# Nanobody design against a bacterial ATP-cone protein

The target is a bacterial ATP-cone domain-containing protein, and the sequence used may cover just one domain. The site is largely helical, with hydrophobic side chains bordered by acidic ones.

Target sequence: MKKVIKRKGYEEEFNPEKIKIALEKASRDAGETQIFRIVEDVSRIALEFCEDKEIIDSQDIREVILSYLQDKYPKVYQAWIDYDKNIKNK

Starting nanobody (VHH): DVQLQESGGGLVQAGGSLRLSCAASGSVTFNIPGGWWRQAPGKEREFVARILGSSNTKLADSVKGRFTISIDSAENTLALQMNRLKPEDTAVYYCFALSDGKYWGQGTQVTVSS

Co-folded model of the target and the binder:
């Protein structure tokens, strides 16, 4: 079951496909070979944690993903951060 | 094995303070939210506070301005500073961590006398 989670202005829908695409790109840029496993693991964590809306709401989901990546997949985390900075500077 | 262990509960007079601490062991960390829930007798469990990362905090309205949540990543501990305690804060307080899964402590009793 996919959960619709609002973010950005409190009403924007959570888009799991955009997150999976970003995870795939960051994993590839980090040189990971087990990309689908990483995407599956991070997606599981995001979905489980969003079940408790009082703890994690749509505004927090990006930070949850980044915190998990920093803890468990630091090279992917760094690739994500580096890409995000480059996109915003262009 | 116990993955989360609370401490610091006890009996305190209204207006007083207590500091709860939660130590995580094994692979459990508080880097991906940790927090506190409480349950008073005959009531459902109630969210108190959580911290995400090092500074993204959320507190229940009933405790804002009185409680502060913090994390010590070097010691792998989570703290709840409770000031200006009221009798309605009386409950068992449960530590939780969302790490590579969901983890809960066994709880510590806080009793606030009038």
């Amino acid at each position: 079951m996919k959960k619709v989670i609002k973010r950005k202005g409190y009403e924007e829908e959570f888009n799991p496909e955009k997150i999976k695409i970003a995870l795939e790109k960051a994993s590839r840029d980090a040189g990971e070979t087990q990309i689908f496993r990483i995407v599956e693991d991070v997606s599981r964590i995001a979905l489980e944690f969003c079940e408790d809306k009082e703890i994690i709401d749509s505004q927090d989901i990006r930070e949850v993903i980044l915190s998990y990546l920093q803890d468990k997949y630091p090279k992917v985390y760094q690739a994500w951060i580096d890409y995000d900075k480059n996109i915003k500077n262009k | 094995d116990v993955q989360l262990q609370e401490s610091g509960g006890g009996l305190v007079q209204a207006g007083g303070s207590l500091r709860l601490s939660c130590a995580a062991s094994g692979s459990v960390t508080f880097n991906i939210p940790g927090g506190w829930w409480r349950q008073a007798p005959g009531k459902e469990r109630e969210f108190v506070a959580r911290i995400l990362g090092s500074s993204n905090t959320k507190l229940a309205d009933s405790v804002k301005g009185r409680f502060t949540i913090s994390i010590d990543s070097a010691e792998n501990t989570l703290a709840l500073q409770m000031n200006r305690l009221k009798p309605e804060d009386t409950a068992v307080y449960y530590c939780f961590a969302l790490s590579d899964g969901k983890y809960w402590g066994q709880g510590t009793q806080v009793t606030v006398s009038s």

Numbering runs sequentially along each chain and follows no antibody scheme. All structures and binding effects here, however plausible, are predictions rather than measurements.

Initially, the binder's CDR1 and CDR3 meet target F49, CDR2 faces target D60, E63 and V64, and framework residues lie against target I55. Each trial mutates the parent, meaning the best binder so far.

## 1. V28->A + K58->Y

For V28->A + K58->Y, predicted binding to the target is lower. In the parent, V28 (CDR1) has no steady contact, while K58 (CDR2) hydrogen-bonds to the backbone of target E54. Tyrosine gives up a positive charge beside an acidic surface, but the variant cannot be placed reliably, so the cause is uncertain.

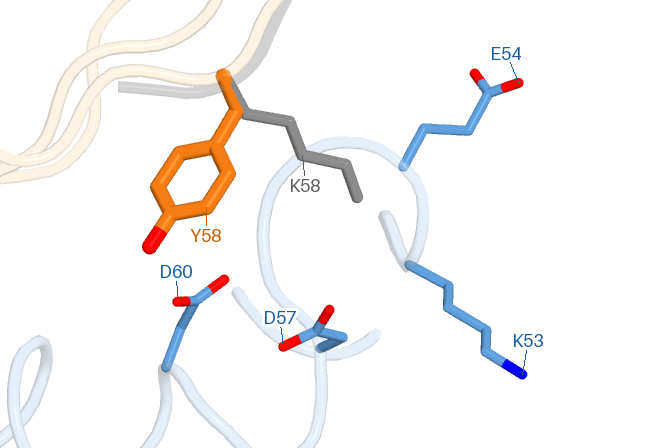
K58->Y overlaid on the earlier pose near target E54 and D57, with the old side chain gray, the new one orange and target residues blue. Each close-up shows one of several predicted models, with close polar atoms joined by dashes; the text counts only contacts that most of the models share.

## 2. L52->F + K58->Y

With L52->F + K58->Y, predicted affinity declines from the parent. L52 (CDR2) rests against target D60, E63 and V64, and phenylalanine adds bulk there. No dependable pose emerges. K58->Y appears in both declines, though never alone.

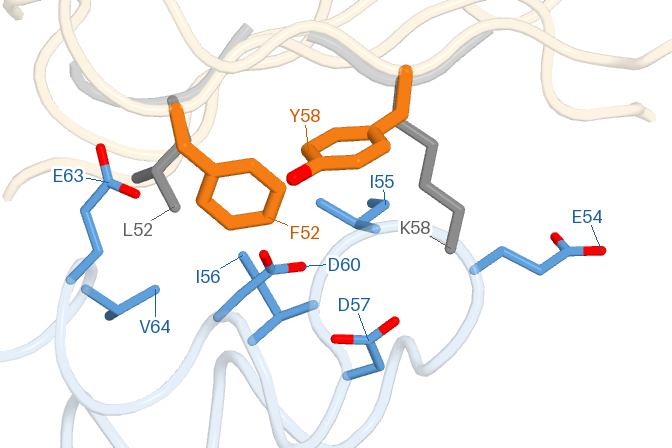
L52->F + K58->Y overlaid on the earlier pose near target E54, D60, E63 and V64.

## 3. L98->W + S99->I

Introduce L98->W + S99->I and predicted binding declines. In CDR3, L98 lies against target F49, and S99 grazes target I45, F49 and Y68. Enlarging both may crowd this patch, although the pose is too uncertain to tell.

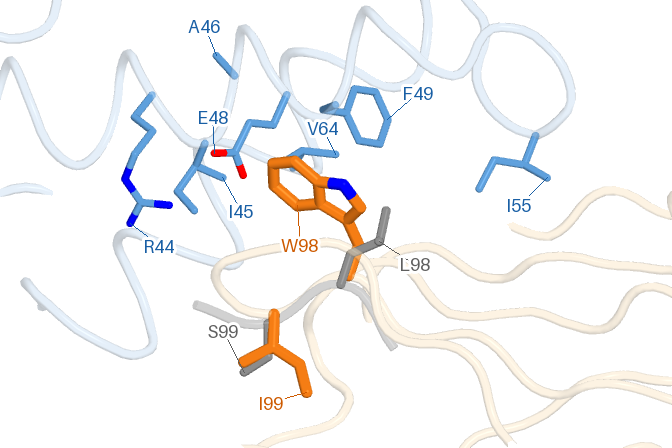
L98->W + S99->I beside target I45, F49 and V64.

## 4. L52->H + L98->F

For L52->H + L98->F, modelled binding is lower. Rigid rings replace the leucines that meet target V64 and F49, and histidine also adds polarity. Without a trustworthy pose, neither mutation can be singled out.

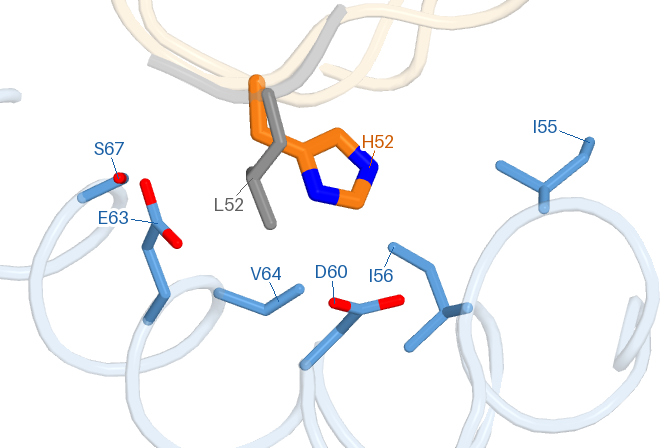
L52->H overlaid on the earlier pose near target D60, E63 and V64.

## 5. R50->A + L98->I

With R50->A + L98->I, computed affinity falls below the parent's. R50 (CDR2) forms a salt bridge with target D60, lies against target I55 and hydrogen-bonds to its backbone. Alanine can make neither polar interaction, while isoleucine changes the shape facing target F49. The variant's placement is unresolved.

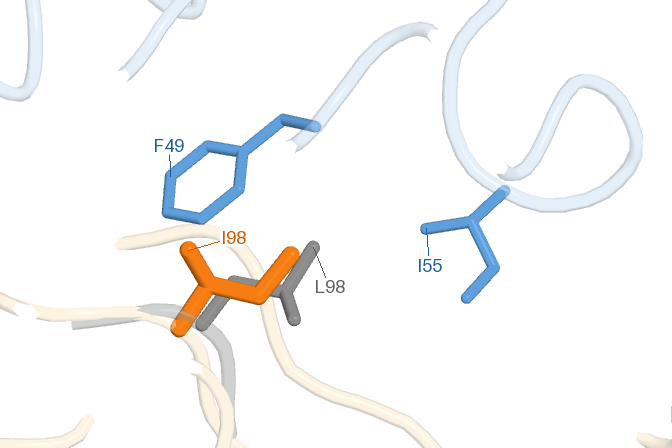
L98->I overlaid on the earlier pose near target F49 and I55.

## 6. R50->K + L52->Q

Introduce R50->K + L52->Q and expected binding drops. Lysine keeps the charge facing target D60 but offers fewer hydrogen-bonding options than arginine. Glutamine puts a polar group by target V64. Either could matter, and there is no reliable pose to consult.

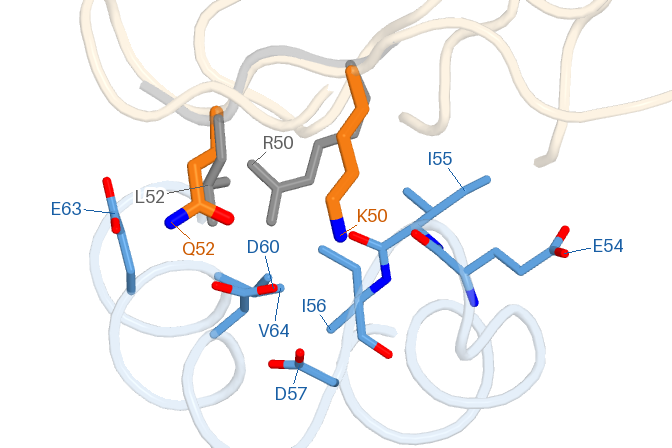
R50->K + L52->Q overlaid on the earlier pose near target I55, D60 and V64.

## 7. T29->S + L52->F

For T29->S + L52->F, predicted binding is about steady, and the parent stays. T29 (CDR1) only brushes target D71, and serine keeps its hydroxyl. The pose is again uncertain, but the result suggests that phenylalanine at 52 need not explain the decline in trial 2.

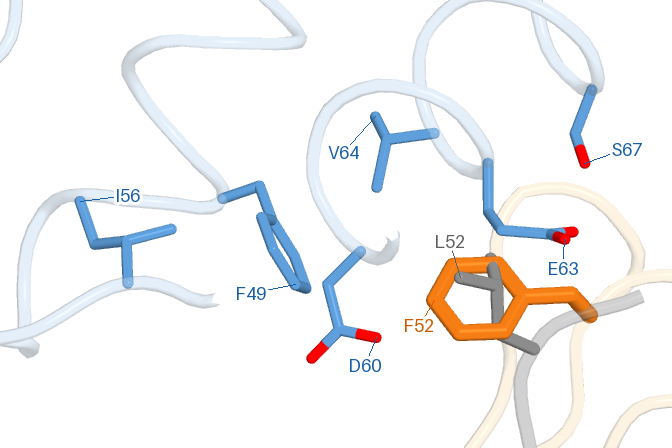
L52->F beside target F49, D60, E63 and V64.

## 8. R50->K + N56->R

With R50->K + N56->R, predicted affinity declines. N56 (CDR2) hydrogen-bonds to target D60 and E63. Arginine suits their charge, but may be too long for asparagine's place. With no dependable pose, its effect cannot be separated from that of losing R50.

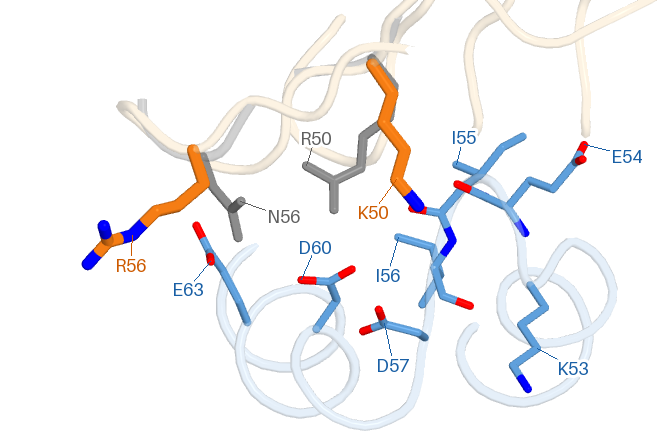
R50->K + N56->R overlaid on the earlier pose near target D60 and E63.

## 9. R50->W + S99->Y

Introduce R50->W + S99->Y and modelled binding weakens. Tryptophan cannot form R50's salt bridge to target D60, and tyrosine adds bulk where serine skims target I45, F49 and Y68. The resulting contacts cannot be established.

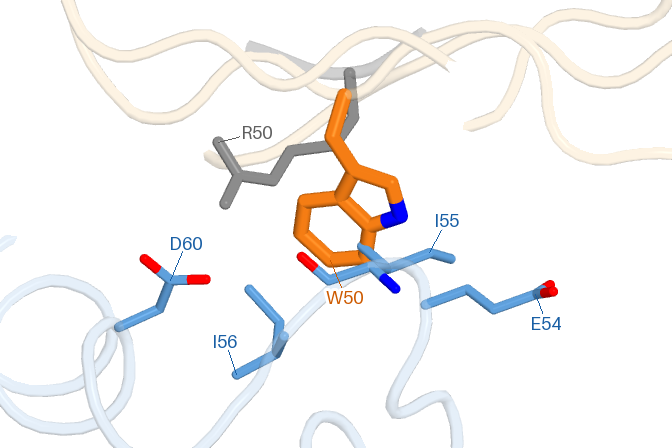
R50->W overlaid on the earlier pose near target I55 and D60.

## 10. N31->R + I32->V

For N31->R + I32->V, predicted binding is higher, and this becomes the parent. In CDR1, N31 only grazes target S67 and D71, whereas R31 makes a salt bridge to D71 and a backbone hydrogen bond to S67. The smaller V32 retains isoleucine's contacts with target F49, S67 and Y68, and binder T29 gains a hydrogen bond to D71. Either mutation could contribute.

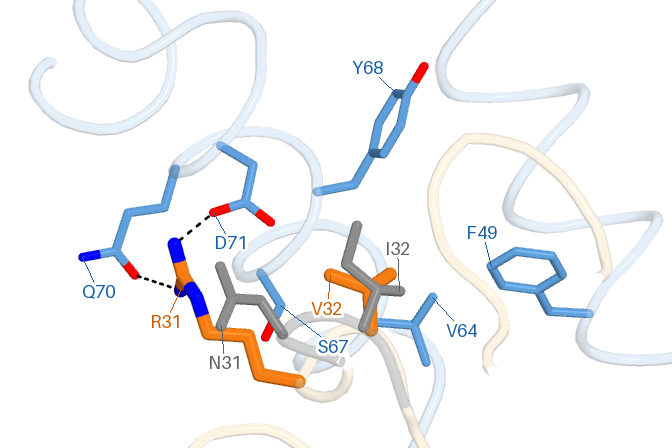
N31->R + I32->V beside target F49, S67, Y68 and D71.

## 11. P33->V

With P33->V, computed affinity improves on the parent, and the mutation is kept. This CDR1 position shifts from target I56 to target F49 and V64. Binder L52 now reaches F49, L98 reaches target I45, and D100 (CDR3) gains a backbone hydrogen bond to target R44.

The T29 and R31 hydrogen bonds disappear, as does V32's contact with F49. Replacing proline's constrained ring with valine plausibly lets the loops settle better around the hydrophobic patch.

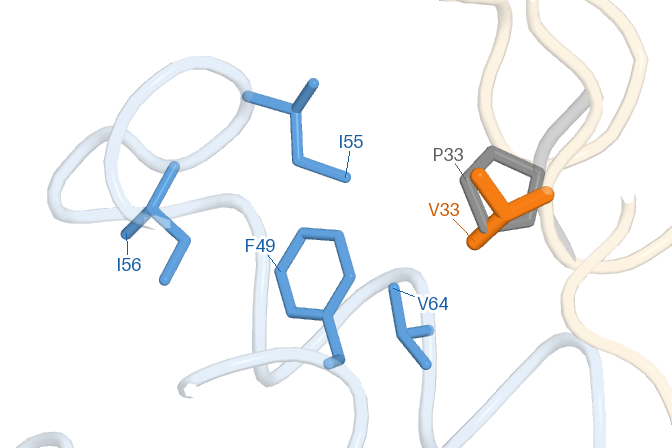
P33->V beside target F49, I56 and V64.

## 12. V32->F + G53->A

Introduce V32->F + G53->A and predicted binding falls sharply. F32 keeps contact with target S67 and Y68 and extends to D71, while A53 (CDR2), like glycine, hardly meets target E63 and S67. Binder V33 and L52 both lose target F49, and L52 also loses target V64. Added bulk may push the loops off this patch, a cost that new hydrogen bonds from binder S54 to E63 apparently cannot offset.

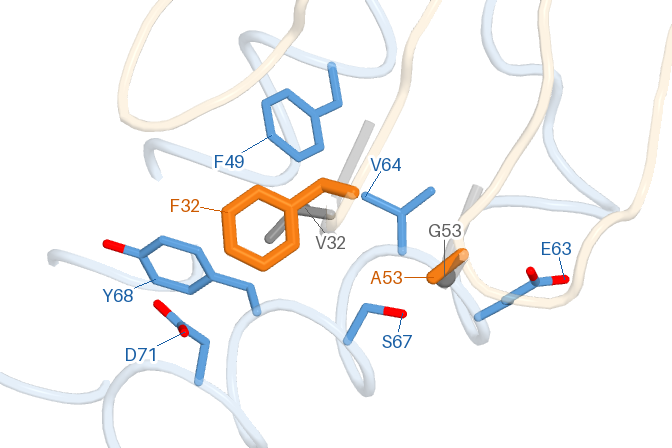
V32->F + G53->A beside target E63, S67, Y68 and D71.

## 13. L52->V

For L52->V, expected binding is essentially steady, so the parent stays. Valine retains target F49, E63 and V64 but no longer reaches D60. Binder V32 gains V64, while framework W37 loses target I55. A smaller aliphatic residue appears sufficient here.

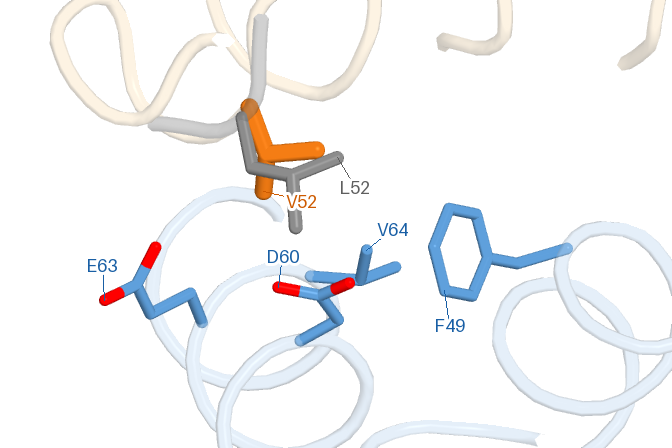
L52->V beside target F49, D60, E63 and V64.

## 14. R31->N + L52->I

With R31->N + L52->I, predicted affinity improves, and both are carried forward. N31 trades the salt bridge to target D71 for a hydrogen bond, so that charge pair appears dispensable. I52 keeps leucine's contacts with target F49, D60, E63 and V64. As with valine at 52, binder V32 gains V64 and W37 loses target I55. Isoleucine may combine useful branching with reach, but its contribution is not isolated.

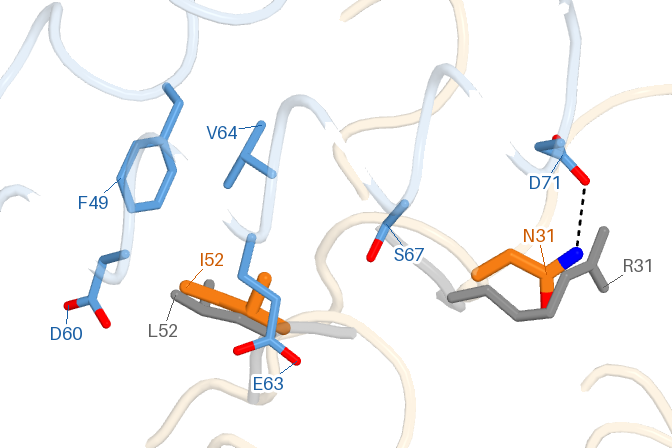
R31->N + L52->I beside target F49, V64 and D71.

## 15. D100->Y

Introduce D100->Y and computed binding declines. Tyrosine preserves the backbone hydrogen bond to target R44 and adds contact with target K72. Framework contacts with target E54 and I55 return, but binder V32 loses target V64, and K102 (CDR3) loses its hydrogen bond to the backbone of target E48. The ring may displace CDR3, or the negative charge near R44 may be missed.

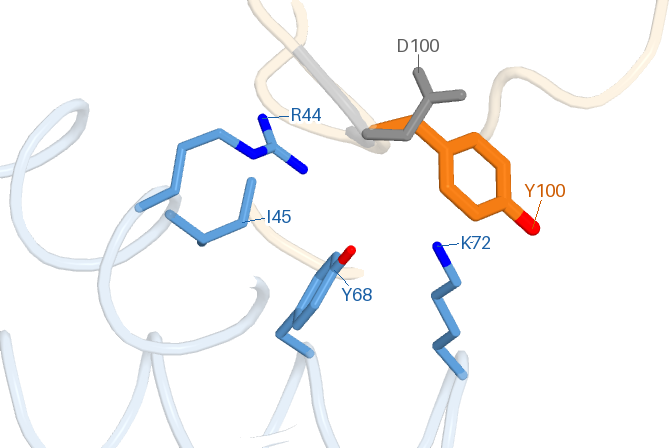
D100->Y beside target R44, I45, Y68 and K72.

## 16. I52->L + S99->N

For I52->L + S99->N, predicted binding is much lower. Leucine meets the same target residues as isoleucine, and N99, like serine, only skims target I45 and Y68. Binder N56 loses its hydrogen bond to target D60, while V33, W37 and L98 gain contacts. These shifts do not readily explain so large a drop.

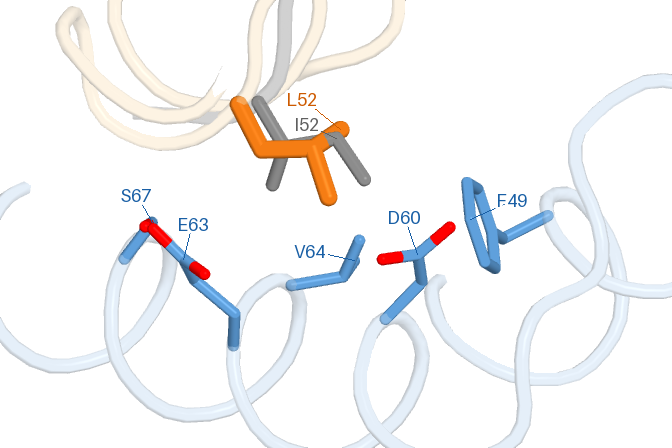
I52->L beside target F49, D60, E63 and V64.

## 17. S55->T + G101->T

With S55->T + G101->T, modelled affinity declines from the parent. Position 55 (CDR2) has no steady contact either way. G101 (CDR3) brushes target R44, I45 and E48, and threonine hydrogen-bonds to E48. However, binder N31 loses its bond to target D71, and V32 loses target V64. Restricting a flexible glycine may shift how the binder sits.

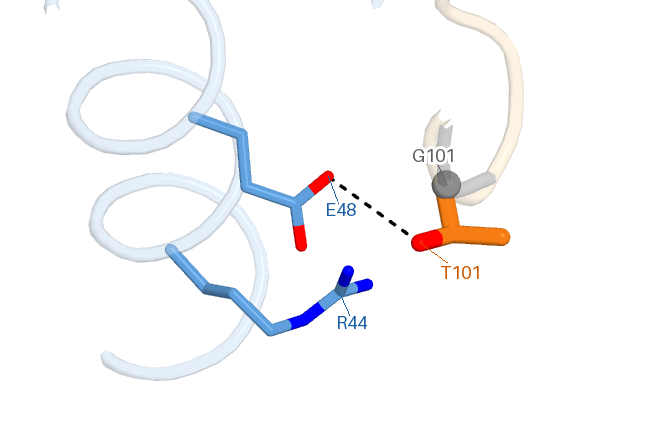
G101->T beside target R44 and E48.

## 18. R50->T + L98->I

Introduce R50->T + L98->I and predicted binding drops. T50 has no steady contact, forfeiting the salt bridge to target D60, although binder K58 forms one instead. I98 keeps target I45 and F49 and adds E48, while binder N31 loses its bond to target D71. Losing arginine is a plausible cause, consistent with the earlier replacements at 50.

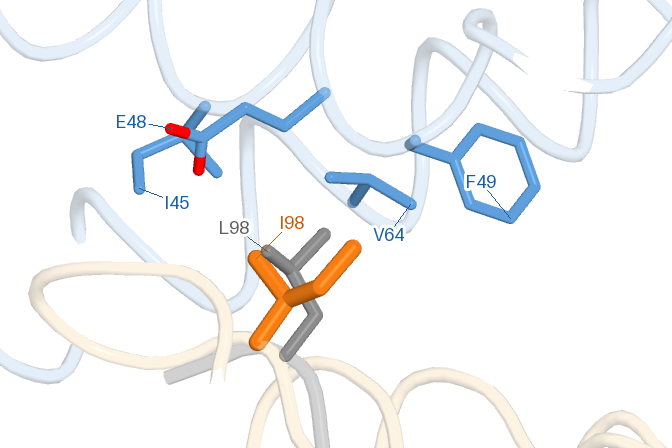
L98->I beside target I45, E48 and F49.

## 19. S99->F + D100->F

For S99->F + D100->F, predicted binding is far lower. F99 merely grazes target D71, leaving serine's place by target I45 and Y68. F100 lies against those residues but loses the backbone hydrogen bond to target R44. Binder K102 loses target E48, and V32 loses target V64. The rings appear to rearrange CDR3 at the expense of its polar contacts.

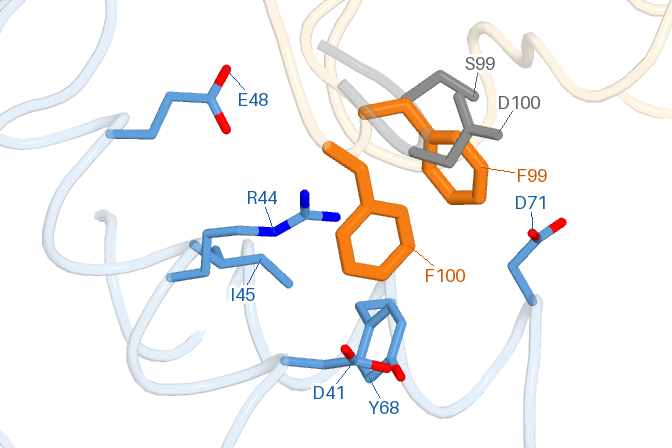
S99->F + D100->F beside target R44, I45, Y68 and D71.

## Best design and what the target favors

The best design comes from trial 14 and differs from the start by I32->V + P33->V + L52->I. Its predicted binding is far better than the starting design's, with moderate confidence in the interface.

Final sequence: DVQLQESGGGLVQAGGSLRLSCAASGSVTFNVVGGWWRQAPGKEREFVARIIGSSNTKLADSVKGRFTISIDSAENTLALQMNRLKPEDTAVYYCFALSDGKYWGQGTQVTVSS

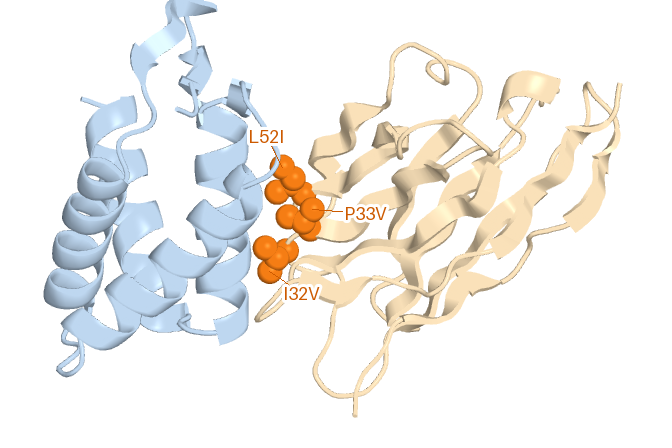
The final complex, with the target pale blue, the binder pale orange and side chains that differ from the start as orange spheres.

The predictions favor compact aliphatic side chains over target I45, F49, V64 and Y68, supplied by binder V32, V33, I52 and L98. Valine at 33 is the only improvement shown by a single mutation.

Around that patch, they favor polar partners: binder R50 for target D60, N56 for D60 and E63, N31 for D71, and K102 for E48, E51 and D52. Binder D100 adds a backbone hydrogen bond to target R44.

They disfavor aromatic bulk at binder position 100 and probably at 32, 98 and 99. Replacing R50 or enlarging S99 always accompanies weaker predicted binding, though always alongside another mutation. New contacts are best avoided when they come at the cost of the hydrophobic fit or its polar border.